A nanobody against a Micromonospora anti-sigma factor antagonist

The target is an anti-sigma factor antagonist from Micromonospora, possibly a single domain of the full protein. The site is a β-strand and the face of a neighboring helix.

Target sequence: MGQHSDRFHVEITVGDQVVDVRAVGEIDIATVGSFRAALWAAPARPLLRLDLSGVRVLSAAAVRTLIAAHLRVRARGGELVLVDPDPVVARVLRAAGLHRVLPVRQSATVATAGVTELVPA

Starting nanobody: QVQLVESGGGLVQAGGSLRLSCAASGSISSIYTMGWYRQAPGKQRDFLAVIVGENITVYADSVKGRFTISRDNAKNTAYLQMNSLKVEDTAVYYCAAKLTEYDISPYWGQGTQVTVSS

Here is the predicted structure of the unmutated complex.
Amino acid sequence: MGQHSDRFHVEITVGDQVVDVRAVGEIDIATVGSFRAALWAAPARPLLRLDLSGVRVLSAAAVRTLIAAHLRVRARGGELVLVDPDPVVARVLRAAGLHRVLPVRQSATVATAGVTELVPA
Amino acid sequence: QVQLVESGGGLVQAGGSLRLSCAASGSISSIYTMGWYRQAPGKQRDFLAVIVGENITVYADSVKGRFTISRDNAKNTAYLQMNSLKVEDTAVYYCAAKLTEYDISPYWGQGTQVTVSS
């Protein structure tokens, strides 16, 4: 049970319409329990936004947890959105087919302008 | 089979602090989560904070930075440290606990009144 903050931590903030989750580090068999616990602890809101930009490792156990979280959020009337996975994590999500089940977004397409053809704001 | 008893409420001036406690008793081998909610007159019960284990915490935007949840698992007790209190924090504060992640509904305490005067 020790502290896992150096390998993995999660910050959750609950607004009126959005639960913002920022995950940082490695989500593998040793840390996925903490990740799941945090997701399950948050109250239901219309949107659960999970920021993956700080996630370095997304294991198969983590993918299964995301699927379970998706189903639970939908059952409670909300939507789970994954935001800003780095290319390695995005590849894992695509290989698992998760992009077909729930939205995967890059926040830069809205806030910071295009990486390829858009002008910086 | 599980009872939650809140304590530490009372009257405090705006800007002040209070520390709430919630002791869980009964047939308990472990507690998955402990959390705090509040209900002001005429309003729905609002989520404030929840803690899983000793270090996974979730806060409502309205109280983040002012309120801190903690727990003592050996005593099956959760705490809510409330700083920089405002008149709008006046409410009945409820403790909630789930024994397992599969619990559909939490166990609830009966509540403790917090009144913040200007």
């Amino acid at each position: 049970m020790g502290q896992h903050s150096d390998r993995f931590h999660v910050e959750i903030t609950v607004g009126d319409q959005v639960v913002d989750v920022r995950a940082v580090g490695e989500i593998d068999i040793a840390t996925v329990g903490s990740f799941r616990a945090a997701l399950w602890a948050a109250p239901a809101r219309p949107l659960l936004r999970l920021d993956l930009s700080g996630v370095r490792v997304l294991s198969a156990a983590a993918v299964r947890t995301l699927i379970a979280a998706h189903l639970r959020v939908r059952a409670r009337g909300g939507e789970l959105v994954l935001v800003d996975p780095d290319p390695v994590v995005a590849r894992v999500l695509r290989a698992a087919g998760l992009h077909r089940v729930l939205p995967v977004r890059q926040s830069a397409t809205v806030a910071t302008a295009g990486v390829t053809e858009l002008v910086p704001a | 089979q599980v009872q939650l008893v809140e304590s530490g409420g009372g009257l405090v001036q705006a800007g002040g602090s209070l520390r709430l406690s919630c002791a869980a008793s009964g047939s308990i081998s472990s507690i998955y989560t402990m959390g705090w909610y509040r209900q002001a007159p005429g309003k729905q019960r609002d989520f404030l904070a929840v803690i899983v284990g000793e270090n996974i915490t979730v806060y409502a935007d309205s109280v983040k930075g002012r309120f801190t949840i903690s727990r003592d698992n050996a005593k099956n007790t959760a705490y809510l440290q409330m700083n920089s209190l405002k008149v709008e924090d006046t409410a009945v504060y409820y403790c909630a606990a789930k024994l397992t992640e599969y619990d559909i509904s939490p166990y609830w305490g009966q509540g403790t009144q917090v009144t913040v005067s200007s």

Numbering is sequential along each chain and follows no antibody scheme. All structures and effects on binding are a model's predictions, presumably sensible but never measured. Each variant is made from, and compared with, the best design so far, called the incumbent.

At the start, the binder's CDR2 lies against target Ile12, Val14 and helix residues Ser34, Ala37, Ala38 and Ala41. Binder Phe47, Asp61 and Lys64 add framework contacts, and Glu101 forms a salt bridge with target Arg36.

What does p.Tyr102Ile do in CDR3, where the binder's tyrosine only grazes target Arg36? The substitution is predicted to be harmless, with no gain either. Isoleucine finds no steady partner, so this marginal contact probably matters little.

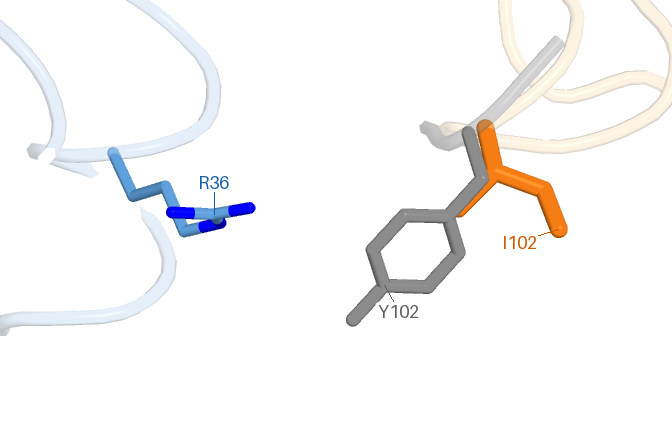
The p.Tyr102Ile substitution beside Arg36, with the old side chain gray, the new one orange and target residues blue. Here and below, any dashes link polar atoms that lie close in one sampled model; some don't hold up in repeat predictions, and the text doesn't count them.

Binder Val58, in CDR2, rests on target Ile12. How does p.Val58Thr fare? It ranks worse, and the model cannot place it confidently. Threonine has nearly the same shape but swaps a methyl for a hydroxyl, which likely suits this nonpolar contact poorly.

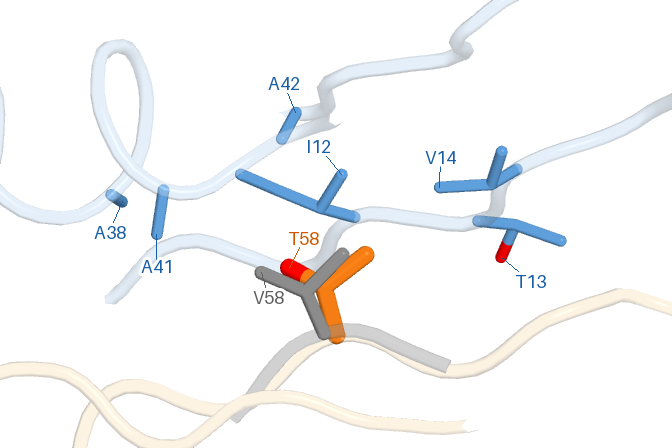
The p.Val58Thr variant laid onto the incumbent's pose, near target Ile12, Val14 and Ala41.

What follows from p.Val52Ile, which enlarges a CDR2 residue lying against target Ala37? The variant is predicted to bind far better and becomes the incumbent. Ile52 itself only brushes Ala41, but the whole binder shifts. Its Phe47 leaves target Val14 and Pro43, and its Val50 leaves Ala41. In exchange, binder Asn55 hydrogen-bonds to the backbone of Phe8, lies against His9 and pairs backbones with Val10. The gain probably comes from this new seating along the strand.

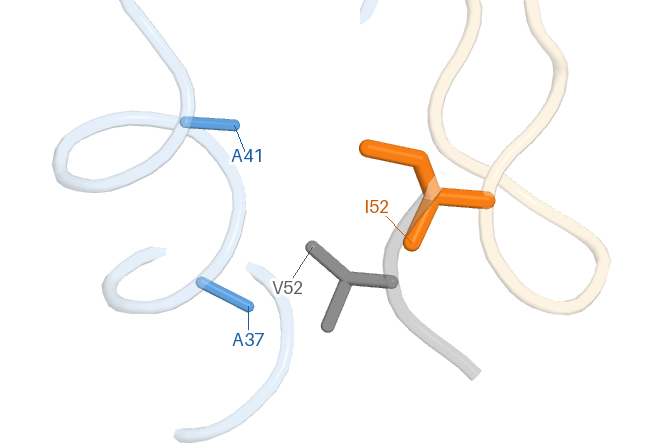
The p.Val52Ile substitution with target Ala37 and Ala41.

Binder Glu54, also in CDR2, skims target Gln3 and His4. Does p.Glu54Asp matter? The calculation is essentially indifferent. Aspartate keeps the charge and just reaches Ser5, suggesting that neither acid contributes much.

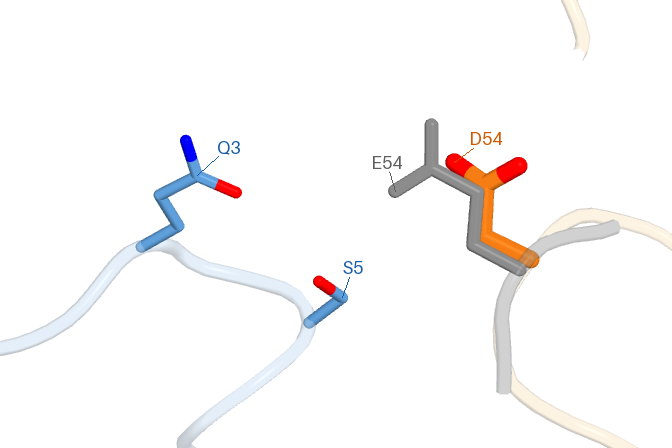
The p.Glu54Asp substitution near target Gln3 and Ser5.

What about p.Val58Trp, at the binder's contact with target Ile12? It is strongly disfavored by the calculation, which settles on no reliable pose. The indole is probably too large. Taken with the threonine result, this suggests a need for something both compact and nonpolar.

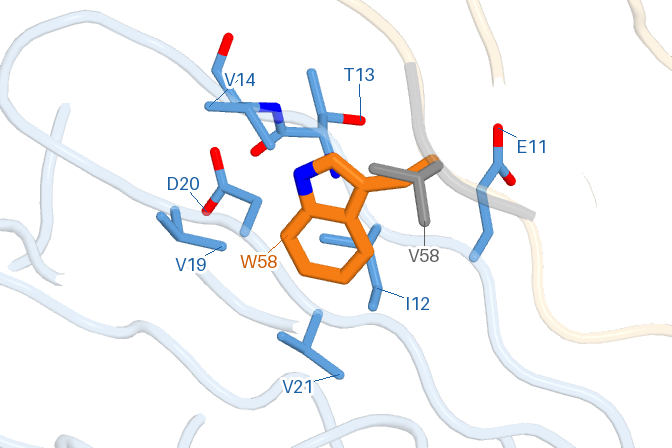
The p.Val58Trp variant laid onto the incumbent's pose, near target Ile12, Val14 and Val21.

Binder Asn55 engages target Phe8, His9 and Val10. What is the effect of p.Asn55Ser? It is computed to be very unfavorable. Serine keeps the His9 contact and the Val10 backbone pairing, but the hydrogen bond to Phe8 disappears and the pose moves. Asparagine's longer amide side chain seems to anchor this end of the strand.

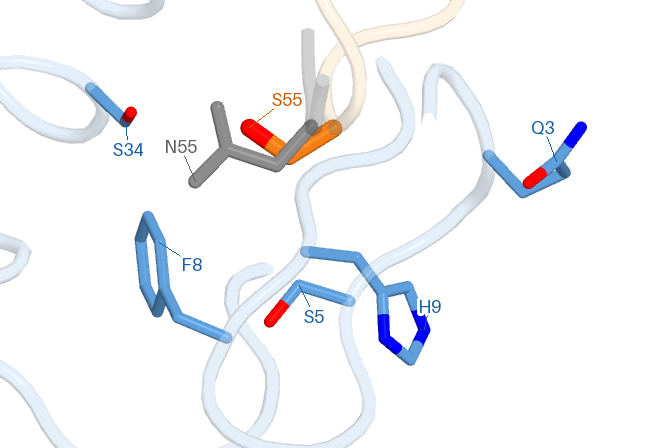
The p.Asn55Ser substitution with target Phe8, His9 and Ser34.

In the incumbent, CDR2 residue Ile56 sits against target Ala37 and Ala38. How does p.Ile56Trp compare? It ranks far worse, and its placement is uncertain. Alanines let a partner come close to the helix, probably leaving no room for a bulky ring.

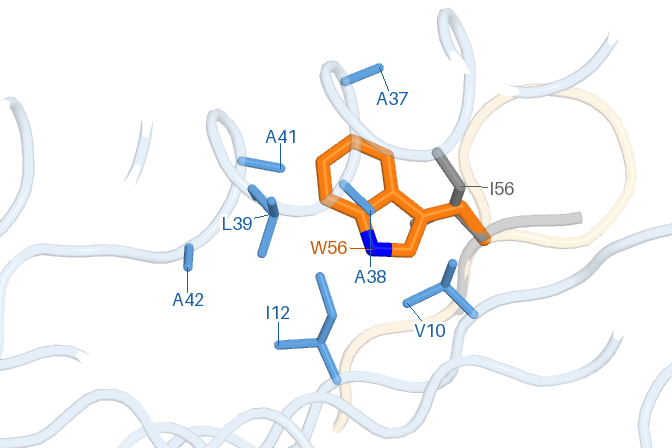
The p.Ile56Trp variant laid onto the incumbent's pose, near target Val10, Ala37 and Ala38.

Binder Tyr59 leans on target Glu11 and forms backbone hydrogen bonds with Ile12 and Val14. What happens with p.Tyr59Pro? The variant is predicted to bind much worse, and no dependable pose emerges. Proline lacks an amide hydrogen and constrains the backbone, so it likely disrupts the pairing of strands.

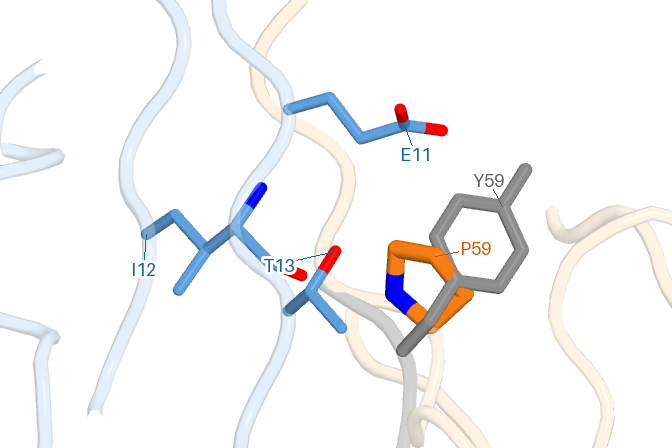
The p.Tyr59Pro substitution with target Glu11, Ile12 and Thr13.

And p.Thr57Pro, where the binder's backbone pairs with target Val10 and Ile12? This substitution is predicted to be very harmful. The Ile12 bond survives, but the Val10 bond goes, as do the contacts of binder Asn55 with Phe8, His9 and Val10. Losing one backbone donor apparently unzips this end of the interface.

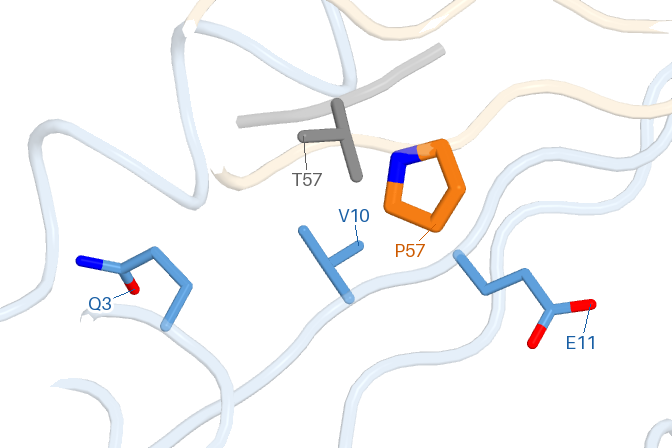
The p.Thr57Pro substitution beside target Val10 and Glu11.

How does p.Ile56Arg fare at the binder's contact with target Ala37 and Ala38? The calculation disfavors it heavily and gives no trustworthy placement. A long, charged side chain is presumably a poor match for a close, nonpolar surface.

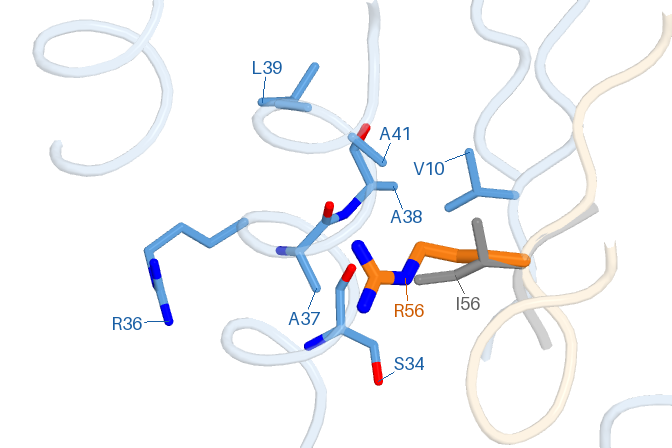
The p.Ile56Arg variant laid onto the incumbent's pose, near target Arg36, Ala37 and Ala38.

What of p.Ile56Met, against the same two target alanines? It ranks far worse, again without a convincing pose. Methionine is nonpolar and similar in volume to isoleucine, so its greater length, flexibility or lack of β-branching may be responsible.

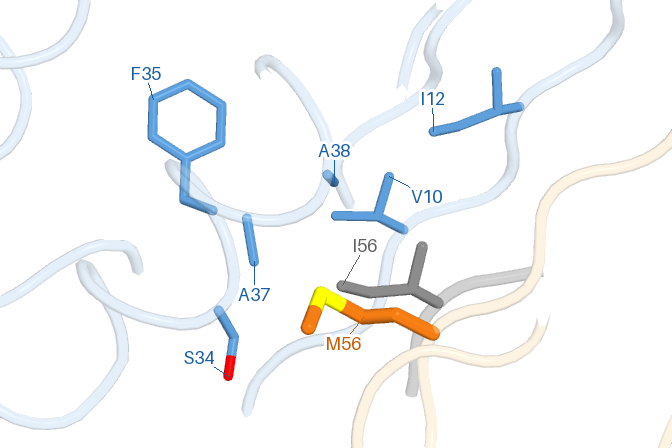
The p.Ile56Met substitution among target Val10, Ala37 and Ala38.

What does p.Ile56Val do, removing one carbon from the residue facing target Ala37 and Ala38? It is favored by the calculation and joins Ile52 in the new incumbent. Val56 gives up Ala37 but touches Val10, Ser34 and Ala38, bridging strand and helix. A short, branched side chain seems to fit between them, consistent with the results for the longer ones.

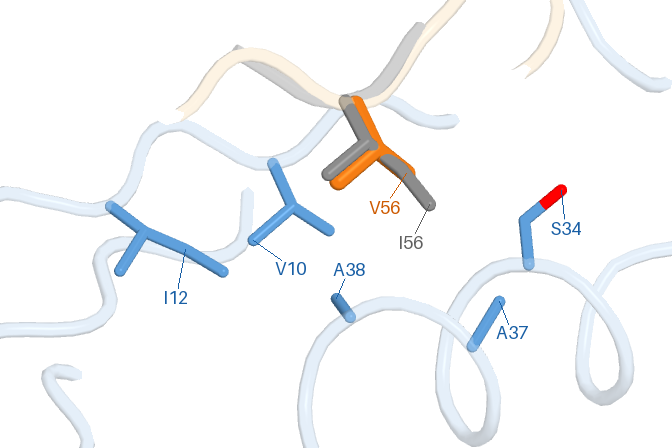
The p.Ile56Val substitution among target Val10, Ser34 and Ala38.

With binder Tyr59 still touching target Glu11 and pairing with Ile12 and Val14, what does p.Tyr59Ser change? The variant ranks about level with the incumbent, which stays. Serine keeps the backbone bonds, while the Glu11 packing is lost, along with a salt bridge from binder Lys64 to Glu11. Those side-chain contacts appear dispensable.

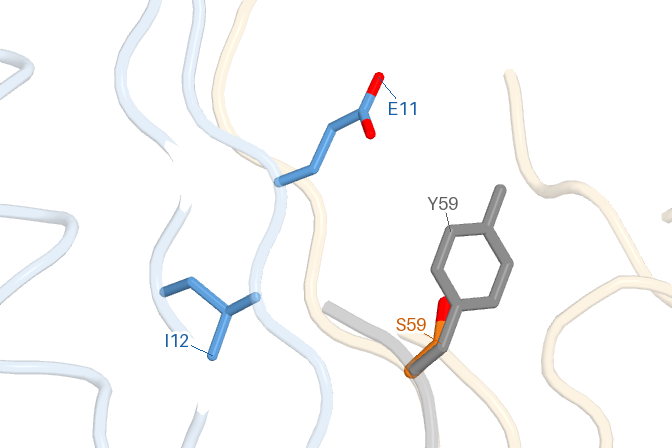
The p.Tyr59Ser substitution beside target Glu11 and Ile12.

Binder Thr57 meets target Val10 and Ile12 through its backbone. How does p.Thr57Tyr turn out? It is predicted to be helpful, and Tyr57 is carried forward. The same backbone bonds remain and no steady side-chain contact appears, so the contacts do not explain the gain.

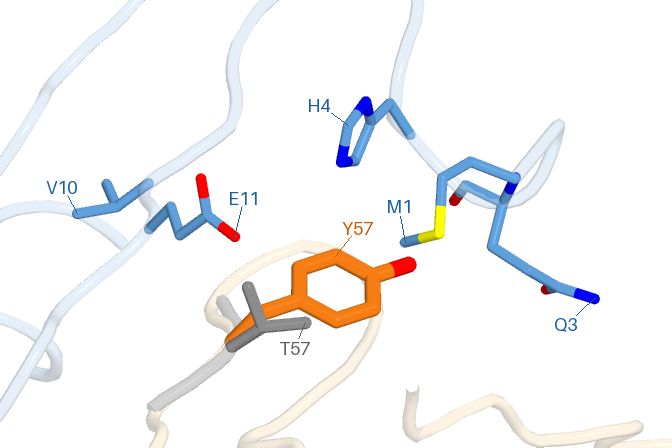
The p.Thr57Tyr substitution near target Gln3, Val10 and Glu11.

On this background, what comes of p.Tyr59Arg, replacing the ring that rests on target Glu11? It is computed to be highly unfavorable. Arginine keeps the backbone pairing, leaves Glu11, and both touches and hydrogen-bonds to Thr13. Binder Lys64 loses its own bond to Thr13, and Asp61 moves its packing from Val14 and Gly15 to Thr13. The new contact probably costs more in displaced framework contacts than it earns.

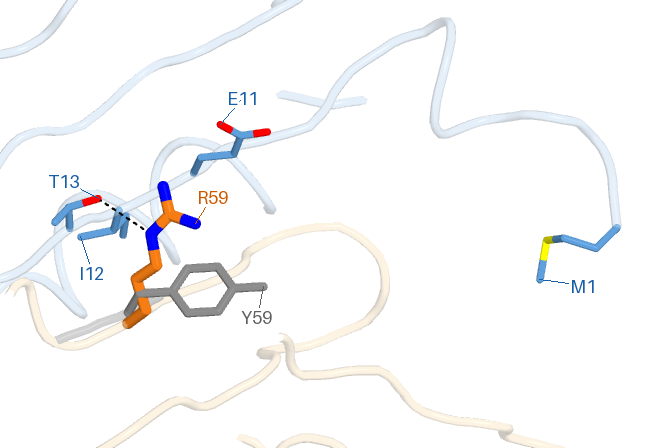
The p.Tyr59Arg substitution with target Glu11, Ile12 and Thr13.

How does p.Tyr59Val compare at this position, which touches target Glu11 and pairs with Ile12 and Val14? It is predicted to bind worse. The backbone bonds persist, but valine presses on Thr13, the pose shifts, and binder Asp61 again trades its packing on Val14 and Gly15 for Thr13. Since serine also gives up Glu11 without penalty, crowding at Thr13 is the likelier cause.

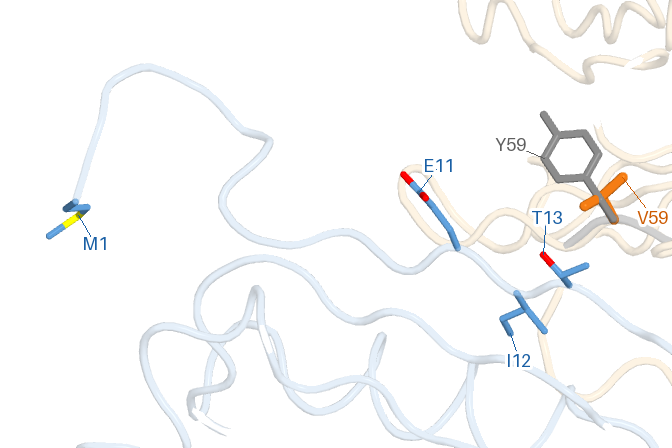
The p.Tyr59Val substitution with target Glu11, Ile12 and Thr13.

The best design overall carries p.Val52Ile, p.Ile56Val and p.Thr57Tyr. It is predicted to bind far better than the starting nanobody, with a confidently modelled interface.

Final nanobody: QVQLVESGGGLVQAGGSLRLSCAASGSISSIYTMGWYRQAPGKQRDFLAVIIGENVYVYADSVKGRFTISRDNAKNTAYLQMNSLKVEDTAVYYCAAKLTEYDISPYWGQGTQVTVSS

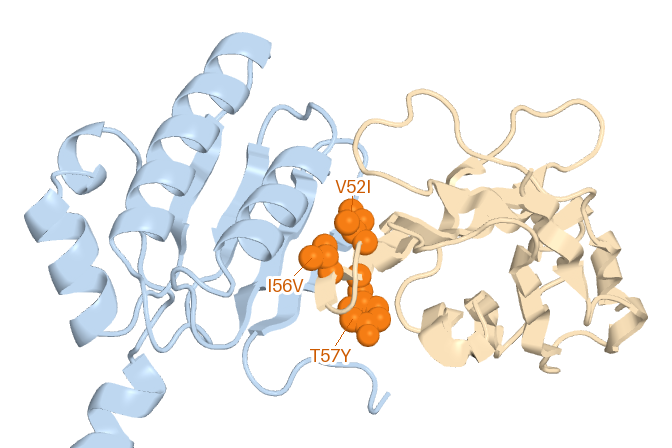
The final complex, with the target pale blue, the binder pale orange and the side chains that differ from the start as orange spheres.

For this target, the predictions favor a binder that lays CDR2 alongside the strand from Phe8 to Val14, pairing backbones through binder positions 55, 57, 59 and 61. They favor isoleucine at 52, apparently for the pose it brings, and asparagine at 55, which in the final model bonds to both the Phe8 backbone and Ser34. Compact, nonpolar valines suit position 56, between strand and helix, and position 58, against target Ile12. Tyrosine is preferred at 57, while 59 accepts tyrosine or serine, leaving binder Asp61 against Val14 and Gly15 and Lys64 near Thr13.

The predictions disfavor proline at 57 or 59, shortening Asn55 to serine, long or bulky residues at 56, polar or bulky ones at 58, and side chains at 59 that crowd target Thr13. The peripheral substitutions at 54 and 102 make little predicted difference.